# Mutating a minibinder against a CAP domain protein

The target is a CAP domain-containing protein from a Chloroflexota bacterium, and the sequence used here may be one domain of it. Its binding site combines an exposed strand, a neighbouring helical surface and the surrounding loops.

Target sequence: MFLVNERRAQGGLSALAPNAALINAAQRYAELHFAAGPYQLSHTLDGMPSDRAARAGYTGGVGEVIVTGPPSAQKLVDLWMGSPPHYAVIMGAQYSEIGVGCAEGPYADGAGNVFETALCVGMAGIP

Starting minibinder, 92 residues: SNSSLLSPEERAELIAEGRELLEENRDKVSPELRERFRALLDRLEAGEKLSEEEADRVYDEFIRKSIKSGEYVFFQLGTIVLQLSGPPYRPI

Modelled complex:
């Protein structure tokens, strides 16, 4: 969350305010998604992003980004910034609120390698 | 069995995107960096997997240190290579 607002400030954008409903929705989805398989990324394992936000009590519009990789917030946010669709959510001037949630643990790739892995979900909101 | 990897179609699309970025941004990326990135794409297209140390160097070279150039294309190039390298890196 802090790193997202750091990137927005560098781009001349206002900070996104933390929102408890978006944080809860993002965290629950990160945990669900990690348990289902951290590398088969999907925005729809439990419904649409707006559905999971609404279940957590947020009825505004939402934009969602997901990333899996090394358990480093800096690396994960930078991966979002390097992908134009994800950059557009992170840097969207229409958003004023955000929630970020992450799950982490070991991932075995089936070829004998085990990686320390984190999956993070960002949910930007328009109230 | 290896459900964590990109499909052959997804890999081909990312490789093509990386090659297009190199061509479209010939004036913004030094010849040395273009050659290094092109060589990385060739290795990844051939099925080679980067070590974690190589992937970390890609992050450092193309993403974290891209501030030297100031060009967004370095973020894009690094992100493509990291997606192609697979675990632990895969943005959505």
């Amino acid at each position: 969350m802090f790193l997202v607002n750091e990137r927005r400030a560098q781009g001349g954008l206002s900070a996104l305010a933390p929102n408890a409903a978006l944080i809860n929705a993002a965290q629950r989805y990160a945990e669900l998604h990690f348990a289902a398989g951290p590398y088969q990324l999907s925005h729809t394992l439990d419904g649409m992003p707006s559905d999971r936000a609404a279940r957590a009590g947020y009825t505004g519009g939402v934009g969602e980004v997901i990333v899996t990789g090394p358990p480093s917030a800096q690396k994960l946010v930078d991966l979002w910034m390097g992908s134009p669709p994800h950059y557009a959510v992170i840097m969207g001037a229409q958003y004023s609120e955000i929630g970020v949630g992450c799950a982490e643990g070991p991932y075995a790739d089936g070829a004998g390698n085990v990686f320390e892995t984190a999956l993070c979900v960002g949910m930007a909101g328009i109230p | 069995s290896n459900s964590s990897l990109l499909s052959p179609e997804e890999r081909a699309e990312l490789i093509a995107e990386g090659r297009e970025l190199l061509e479209e941004n010939r004036d913004k990326v030094s010849p040395e960096l273009r050659e290094r990135f092109r060589a990385l794409l060739d290795r990844l297209e051939a099925g080679e997997k980067l070590s974690e140390e190589e992937a970390d160097r890609v992050y450092d070279e193309f993403i974290r240190k891209s501030i030297k150039s100031g060009e967004y294309v370095f973020f894009q190039l690094g992100t493509i290579v990291l997606q192609l390298s697979g675990p632990p890196y895969r943005p959505i």

At the start, the binder's third and fourth helices lie against the target's helical stretch from K75 to Y87. A binder loop meets target Y39, P70 and F115, and the binder's last residues form a short strand that pairs with target I66 and T68.

All structures and outcomes here are model predictions, so experiments could show something different. Each step mutates the template, meaning the best design so far, and is compared with it.

1. What does P91V do in the binder's short strand? It is predicted to diminish binding. The proline rests against target L79, whereas the valine variant cannot be placed reliably on the target, leaving no new contacts to interpret. The starting design remains the template.

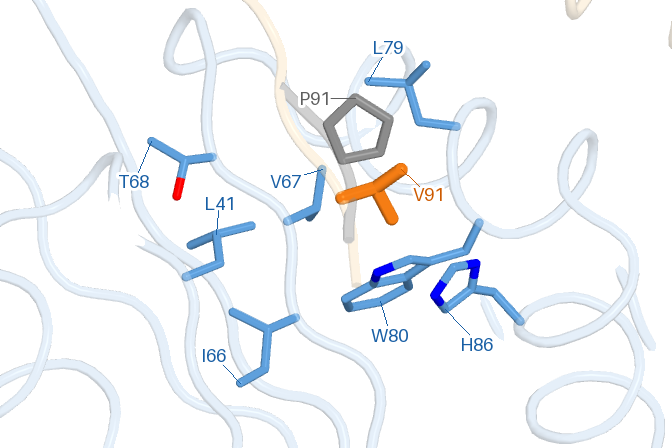
P91V near target V67, L79, W80 and H86, with the old side chain in gray, the new one in orange and target residues in blue. Dashes in these pictures mark polar contacts in a single prediction; the text counts only contacts that most of the models share.

2. How does Y59D fare in the third helix? It scores far below the template and is dropped. The tyrosine lies against target K75 and D78 and hydrogen bonds to D78. No dependable pose emerges for the aspartate variant, but losing the ring and bringing a negative charge near D78 are both plausible costs.

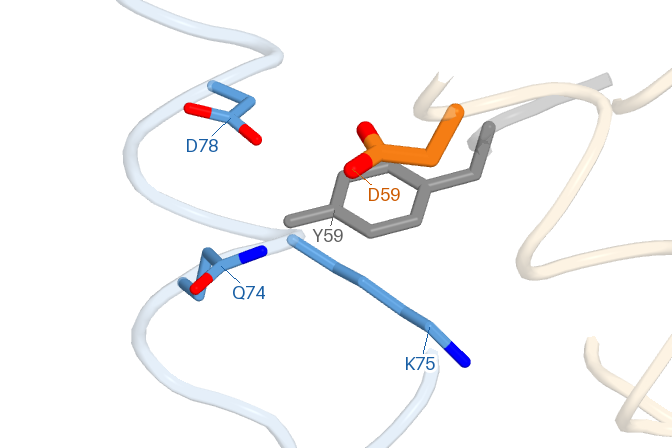
Y59D beside target Q74, K75 and D78.

3. What happens when I92A shortens the binder's last side chain? The mutation is expected to enhance affinity. Alanine gives up the isoleucine's packing against target I66 and H86, yet still touches L41 and keeps its backbone hydrogen bonds to I66 and H86. This suggests that the backbone does the essential work here. I92A enters the template.

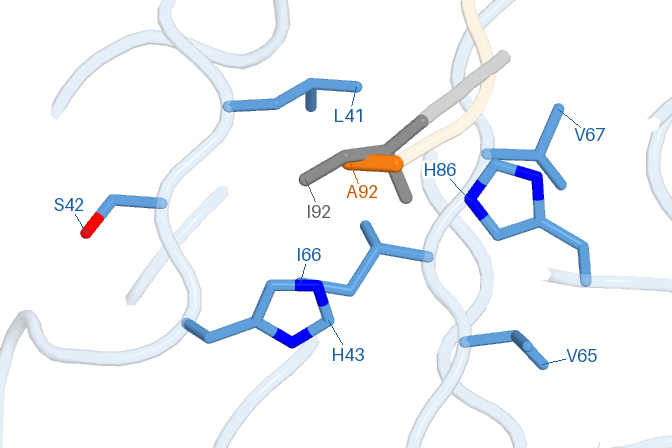
I92A among target L41, H43, I66 and H86.

4. Does G78A, in the fourth helix, make a difference? It is predicted to boost binding and is carried forward with I92A. Neither residue makes lasting contact with the target, so the benefit may come from alanine's greater preference for a helix. Elsewhere, binder L5 gains contact with target F115 and binder T79 with target G82, while binder Y59 stops packing against target D78.

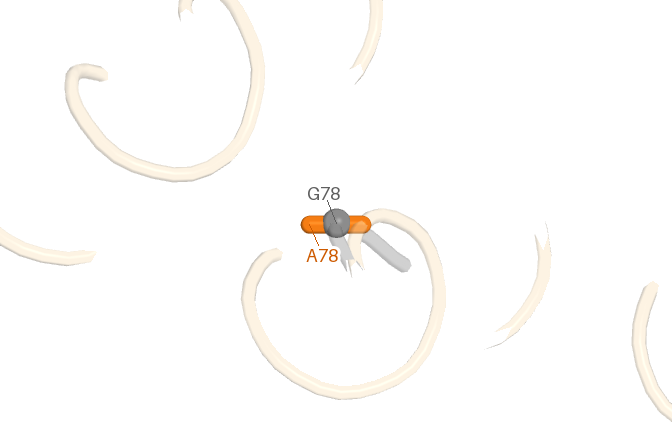
G78A, with no target residue near enough to be drawn.

5. What comes of Y72R/R90A, which alters both the fourth helix and the strand? The pair is expected to reduce affinity greatly, and the template stands. Binder Y72 hydrogen bonds to the backbone of target M81 and lies against M81, G82 and Y87; arginine lacks that bond and touches P84 and Y87. Binder A90 keeps the backbone pairing with target T68 and the contact with Y39, and adds L41. Binder L5 also leaves target Y39, Y107 and F115. The lost tyrosine is a plausible cause, but this step cannot separate the two mutations.

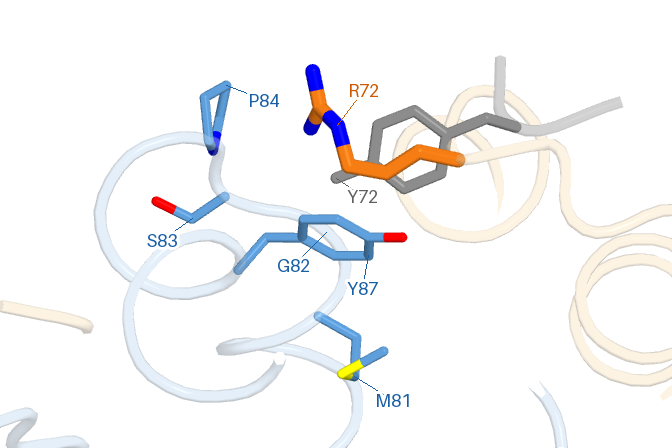
Y72R beside target M81, G82, P84 and Y87.

6. How does P88Y/A92I compare with the template? It scores far below, so neither mutation is kept. Binder P88 makes a backbone hydrogen bond to target Y39. Tyrosine loses it and settles against target G69, P70, K75 and L79, while its binder neighbour Y89 loses K75, L76 and L79, as though the rings compete for one patch. The restored I92 touches more of the target, but it already scores below alanine in step 3 and may share the blame.

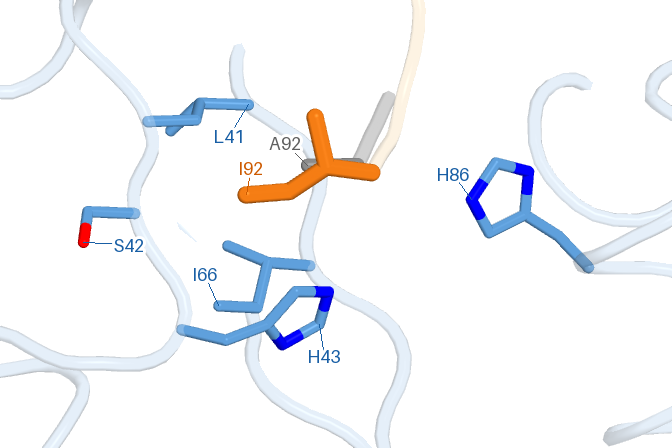
A92I among target L41, S42, H43, I66 and H86.

7. What is the effect of D56L in the third helix? Binding is predicted to diminish. The aspartate forms a salt bridge with target K75. Leucine still touches that lysine but cannot complement its charge, which probably accounts for the loss. The template keeps D56.

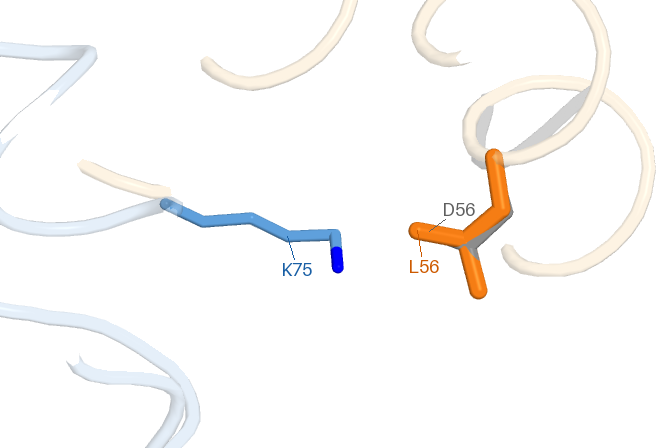
D56L next to target K75.

8. How does the fourth helix take T79M? The variant scores below the template and is set aside. Threonine sits against target D78, L79 and G82, while methionine retains only D78 and L79. Binder Y72 also loses touch with target Y87. A compact side chain may fit better where the two helices approach each other.

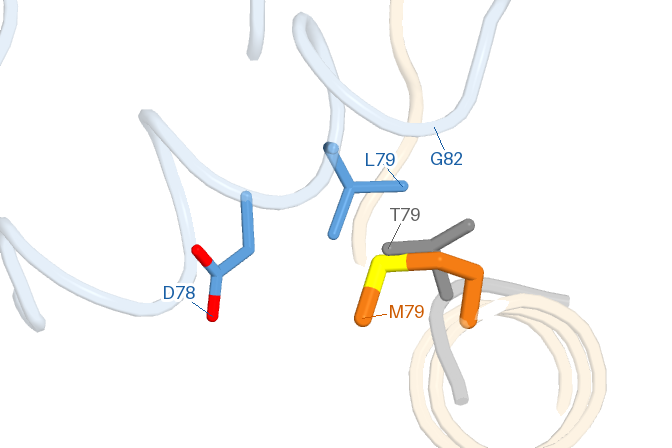
T79M facing target D78, L79 and G82.

9. What does R90L do at the start of the strand? It is expected to reduce affinity sharply. Arginine lies against target Y39 while its backbone pairs with target T68. The leucine variant's placement is too uncertain for contacts to explain the drop, and R90 stays.

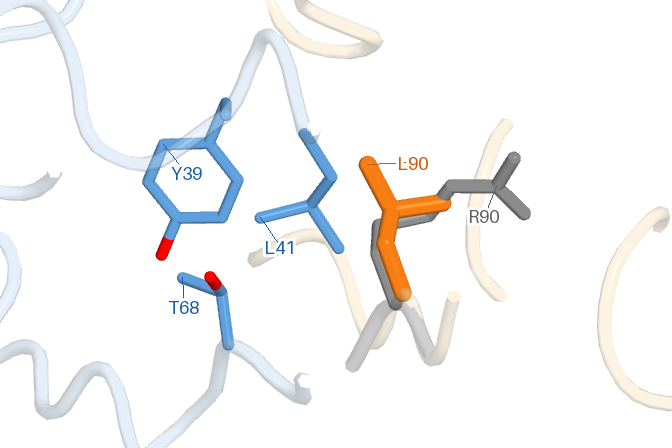
R90L near target Y39, L41 and T68.

10. What if A92Y puts a ring at the end of the chain? It scores about level with the template, which keeps alanine. Tyrosine preserves the existing contacts, adds packing against target S42, H43 and I66, and gains a hydrogen bond from its backbone to H43. There is evidently room for a large residue, but the extra contacts bring no clear predicted advantage.

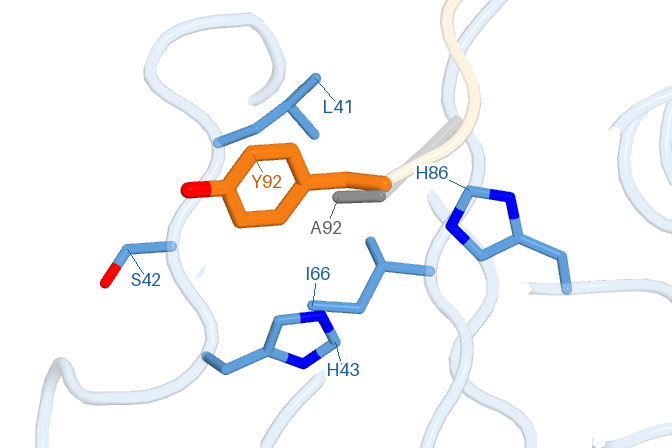
A92Y among target L41, S42, H43, I66 and H86.

11. Does removing a hydroxyl with Y89F matter in the binder's loop? Predicted binding is essentially unchanged. Phenylalanine covers the same target residues as tyrosine, namely G69, P70, K75, L76 and L79, which suggests that the ring supplies what this patch needs. The template retains Y89.

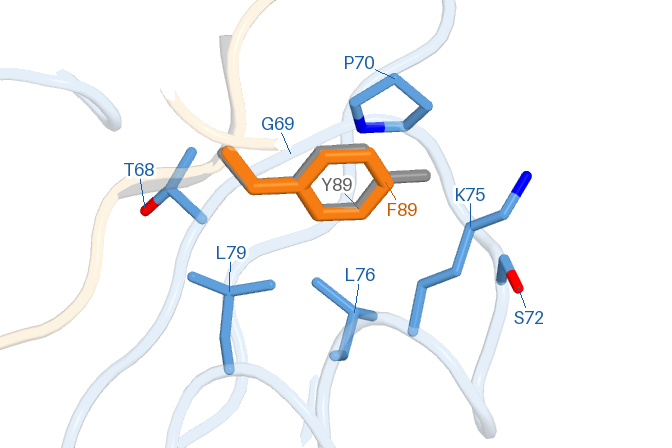
Y89F against target G69, P70, K75, L76 and L79.

12. How does R90Y fare in the strand? It is predicted to diminish binding and is not adopted. Like arginine, tyrosine touches target Y39 and pairs with the backbone of T68, so the local contacts do not explain the result. Farther away, binder L5 loses target Y107 and F115, which may outweigh the contacts gained by binder Y59 and Q76.

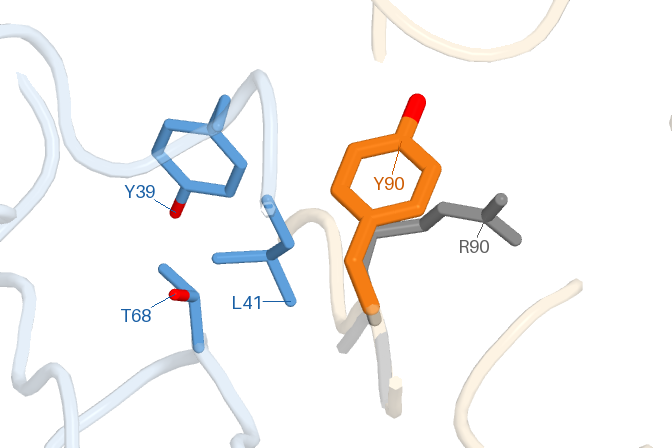
R90Y near target Y39, L41 and T68.

13. What follows from P91F in the middle of the strand? Affinity is expected to fall, leaving the template as it is. Phenylalanine keeps the proline's contacts with target L79 and H86 and adds V67 and S83. Amid some gains elsewhere, binder L5 loses target Y107 and F115, and binder T79 loses target G82. Accommodating the ring may shift the rest of the binder unfavorably.

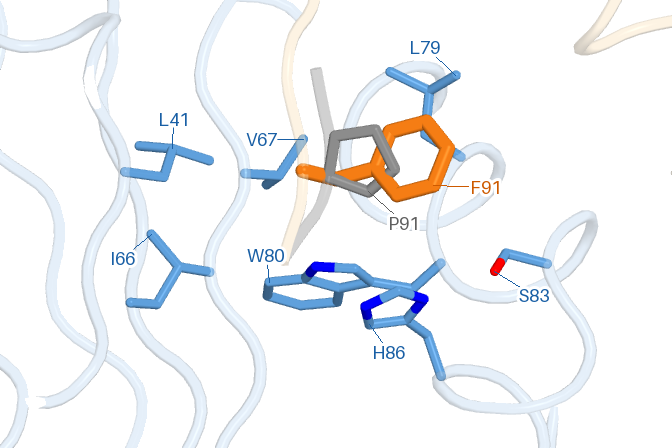
P91F among target V67, L79, S83 and H86.

14. Where does A92M stand against the template? It scores below, and alanine stays. Methionine keeps the backbone hydrogen bonds to target I66 and H86 and reaches beyond L41 to S42 and H43. These contacts offer no clear reason for the decline, and size alone cannot explain it, since tyrosine is tolerated here.

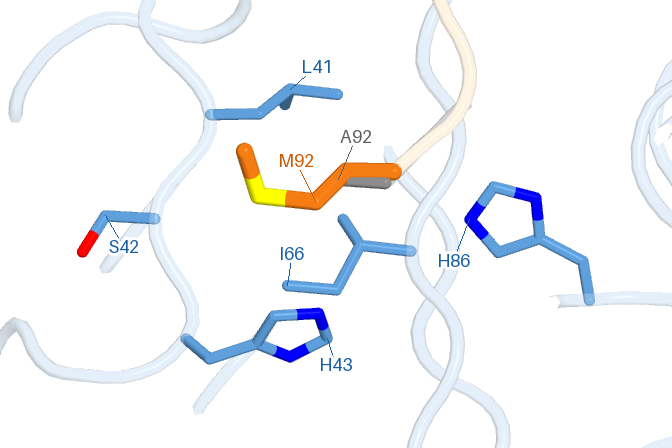
A92M among target L41, S42, H43, I66 and H86.

15. What do the fourth-helix mutations Y72A/Q83L do together? They are predicted to diminish binding greatly and are discarded. Alanine at binder position 72 loses the hydrogen bond to target M81 and the packing against M81, G82 and Y87. Leucine at 83 touches target L79 just as glutamine does, while binder L5 and P91 lose contacts. Together with step 5, this hints that binder Y72 matters, although neither step changes it alone.

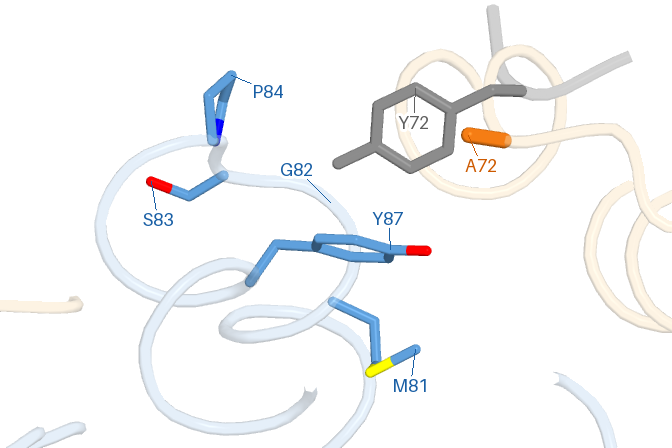
Y72A beside target M81, G82, P84 and Y87.

16. How does F75I/P91V, spanning the fourth helix and the strand, turn out? It scores above the template and replaces it. Binder I75 keeps the phenylalanine's contact with target M81 but releases D78, while binder V91 keeps target L79 and H86 and also reaches W80. Among other shifts, binder S4 gains a hydrogen bond to the backbone of target D109. P91V alone scores below the starting design in step 1, so its effect may depend on F75I or on the earlier G78A and I92A. Neither new mutation can take sole credit.

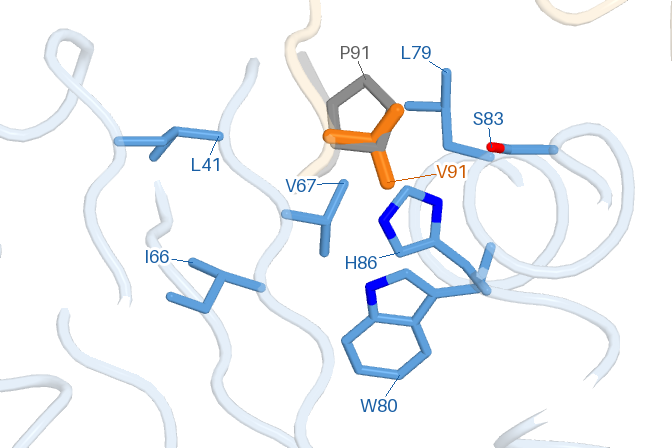
P91V among target V67, L79, W80 and H86.

17. Does A46G, in the second helix, change anything? Expected affinity stays about the same, and the mutation is not kept. Neither residue has a persistent contact with the target. Binder S4 rearranges against target Y39, D109 and F115, and binder P87 and Y89 lose target F115 and K75 respectively, with no clear net effect.

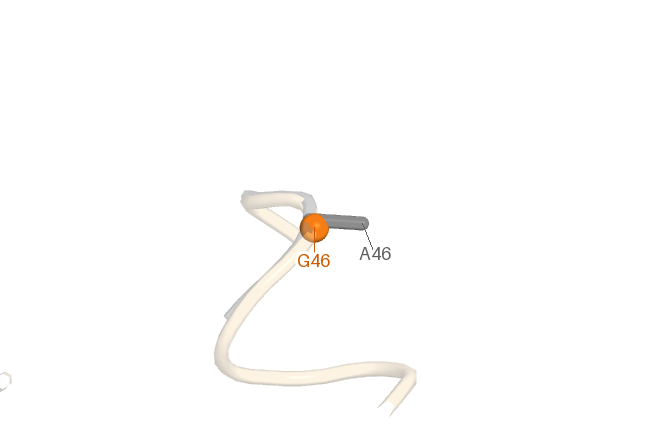
A46G, with the old binder laid onto the new pose and no target residue near enough to be drawn.

The best design is the template from step 16, carrying F75I/G78A/P91V/I92A. It scores far above the starting design, and its interface is predicted with confidence.

Final sequence: SNSSLLSPEERAELIAEGRELLEENRDKVSPELRERFRALLDRLEAGEKLSEEEADRVYDEFIRKSIKSGEYVFIQLATIVLQLSGPPYRVA

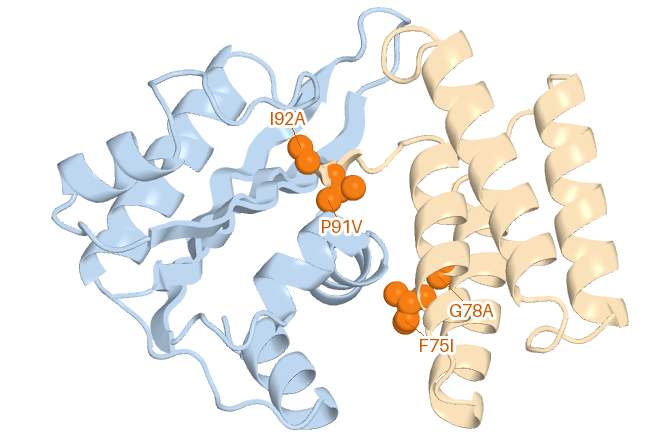
The whole final complex, with the target in pale blue, the binder in pale orange and side chains that differ from the start as orange spheres.

Against this target, the predictions favor a short binder strand whose backbone bonds to target T68, I66 and H86. Along that strand they prefer arginine at 90 to tyrosine and especially to leucine. Valine at 91 reaches target L79 and W80, but is favored only in the company of binder I75, A78 and A92. Alanine suffices at 92, where tyrosine is neutral and isoleucine and methionine score lower. In the preceding loop, either tyrosine or phenylalanine at 89 covers the patch around target P70 and L79.

On the binder's helices, the predictions favor an acidic residue at 56 for target K75, tyrosine at 59 for target D78, compact threonine at 79 and alanine over glycine at 78. Tyrosine at 72, against target M81, and proline at 88 also appear worth keeping, though that evidence comes from paired mutations. The predictions argue against removing the polar partners of target K75 and D78, and against adding bulk merely to touch more surface, since the larger side chains tried at binder positions 79, 91 and 92 bring no expected gain in affinity.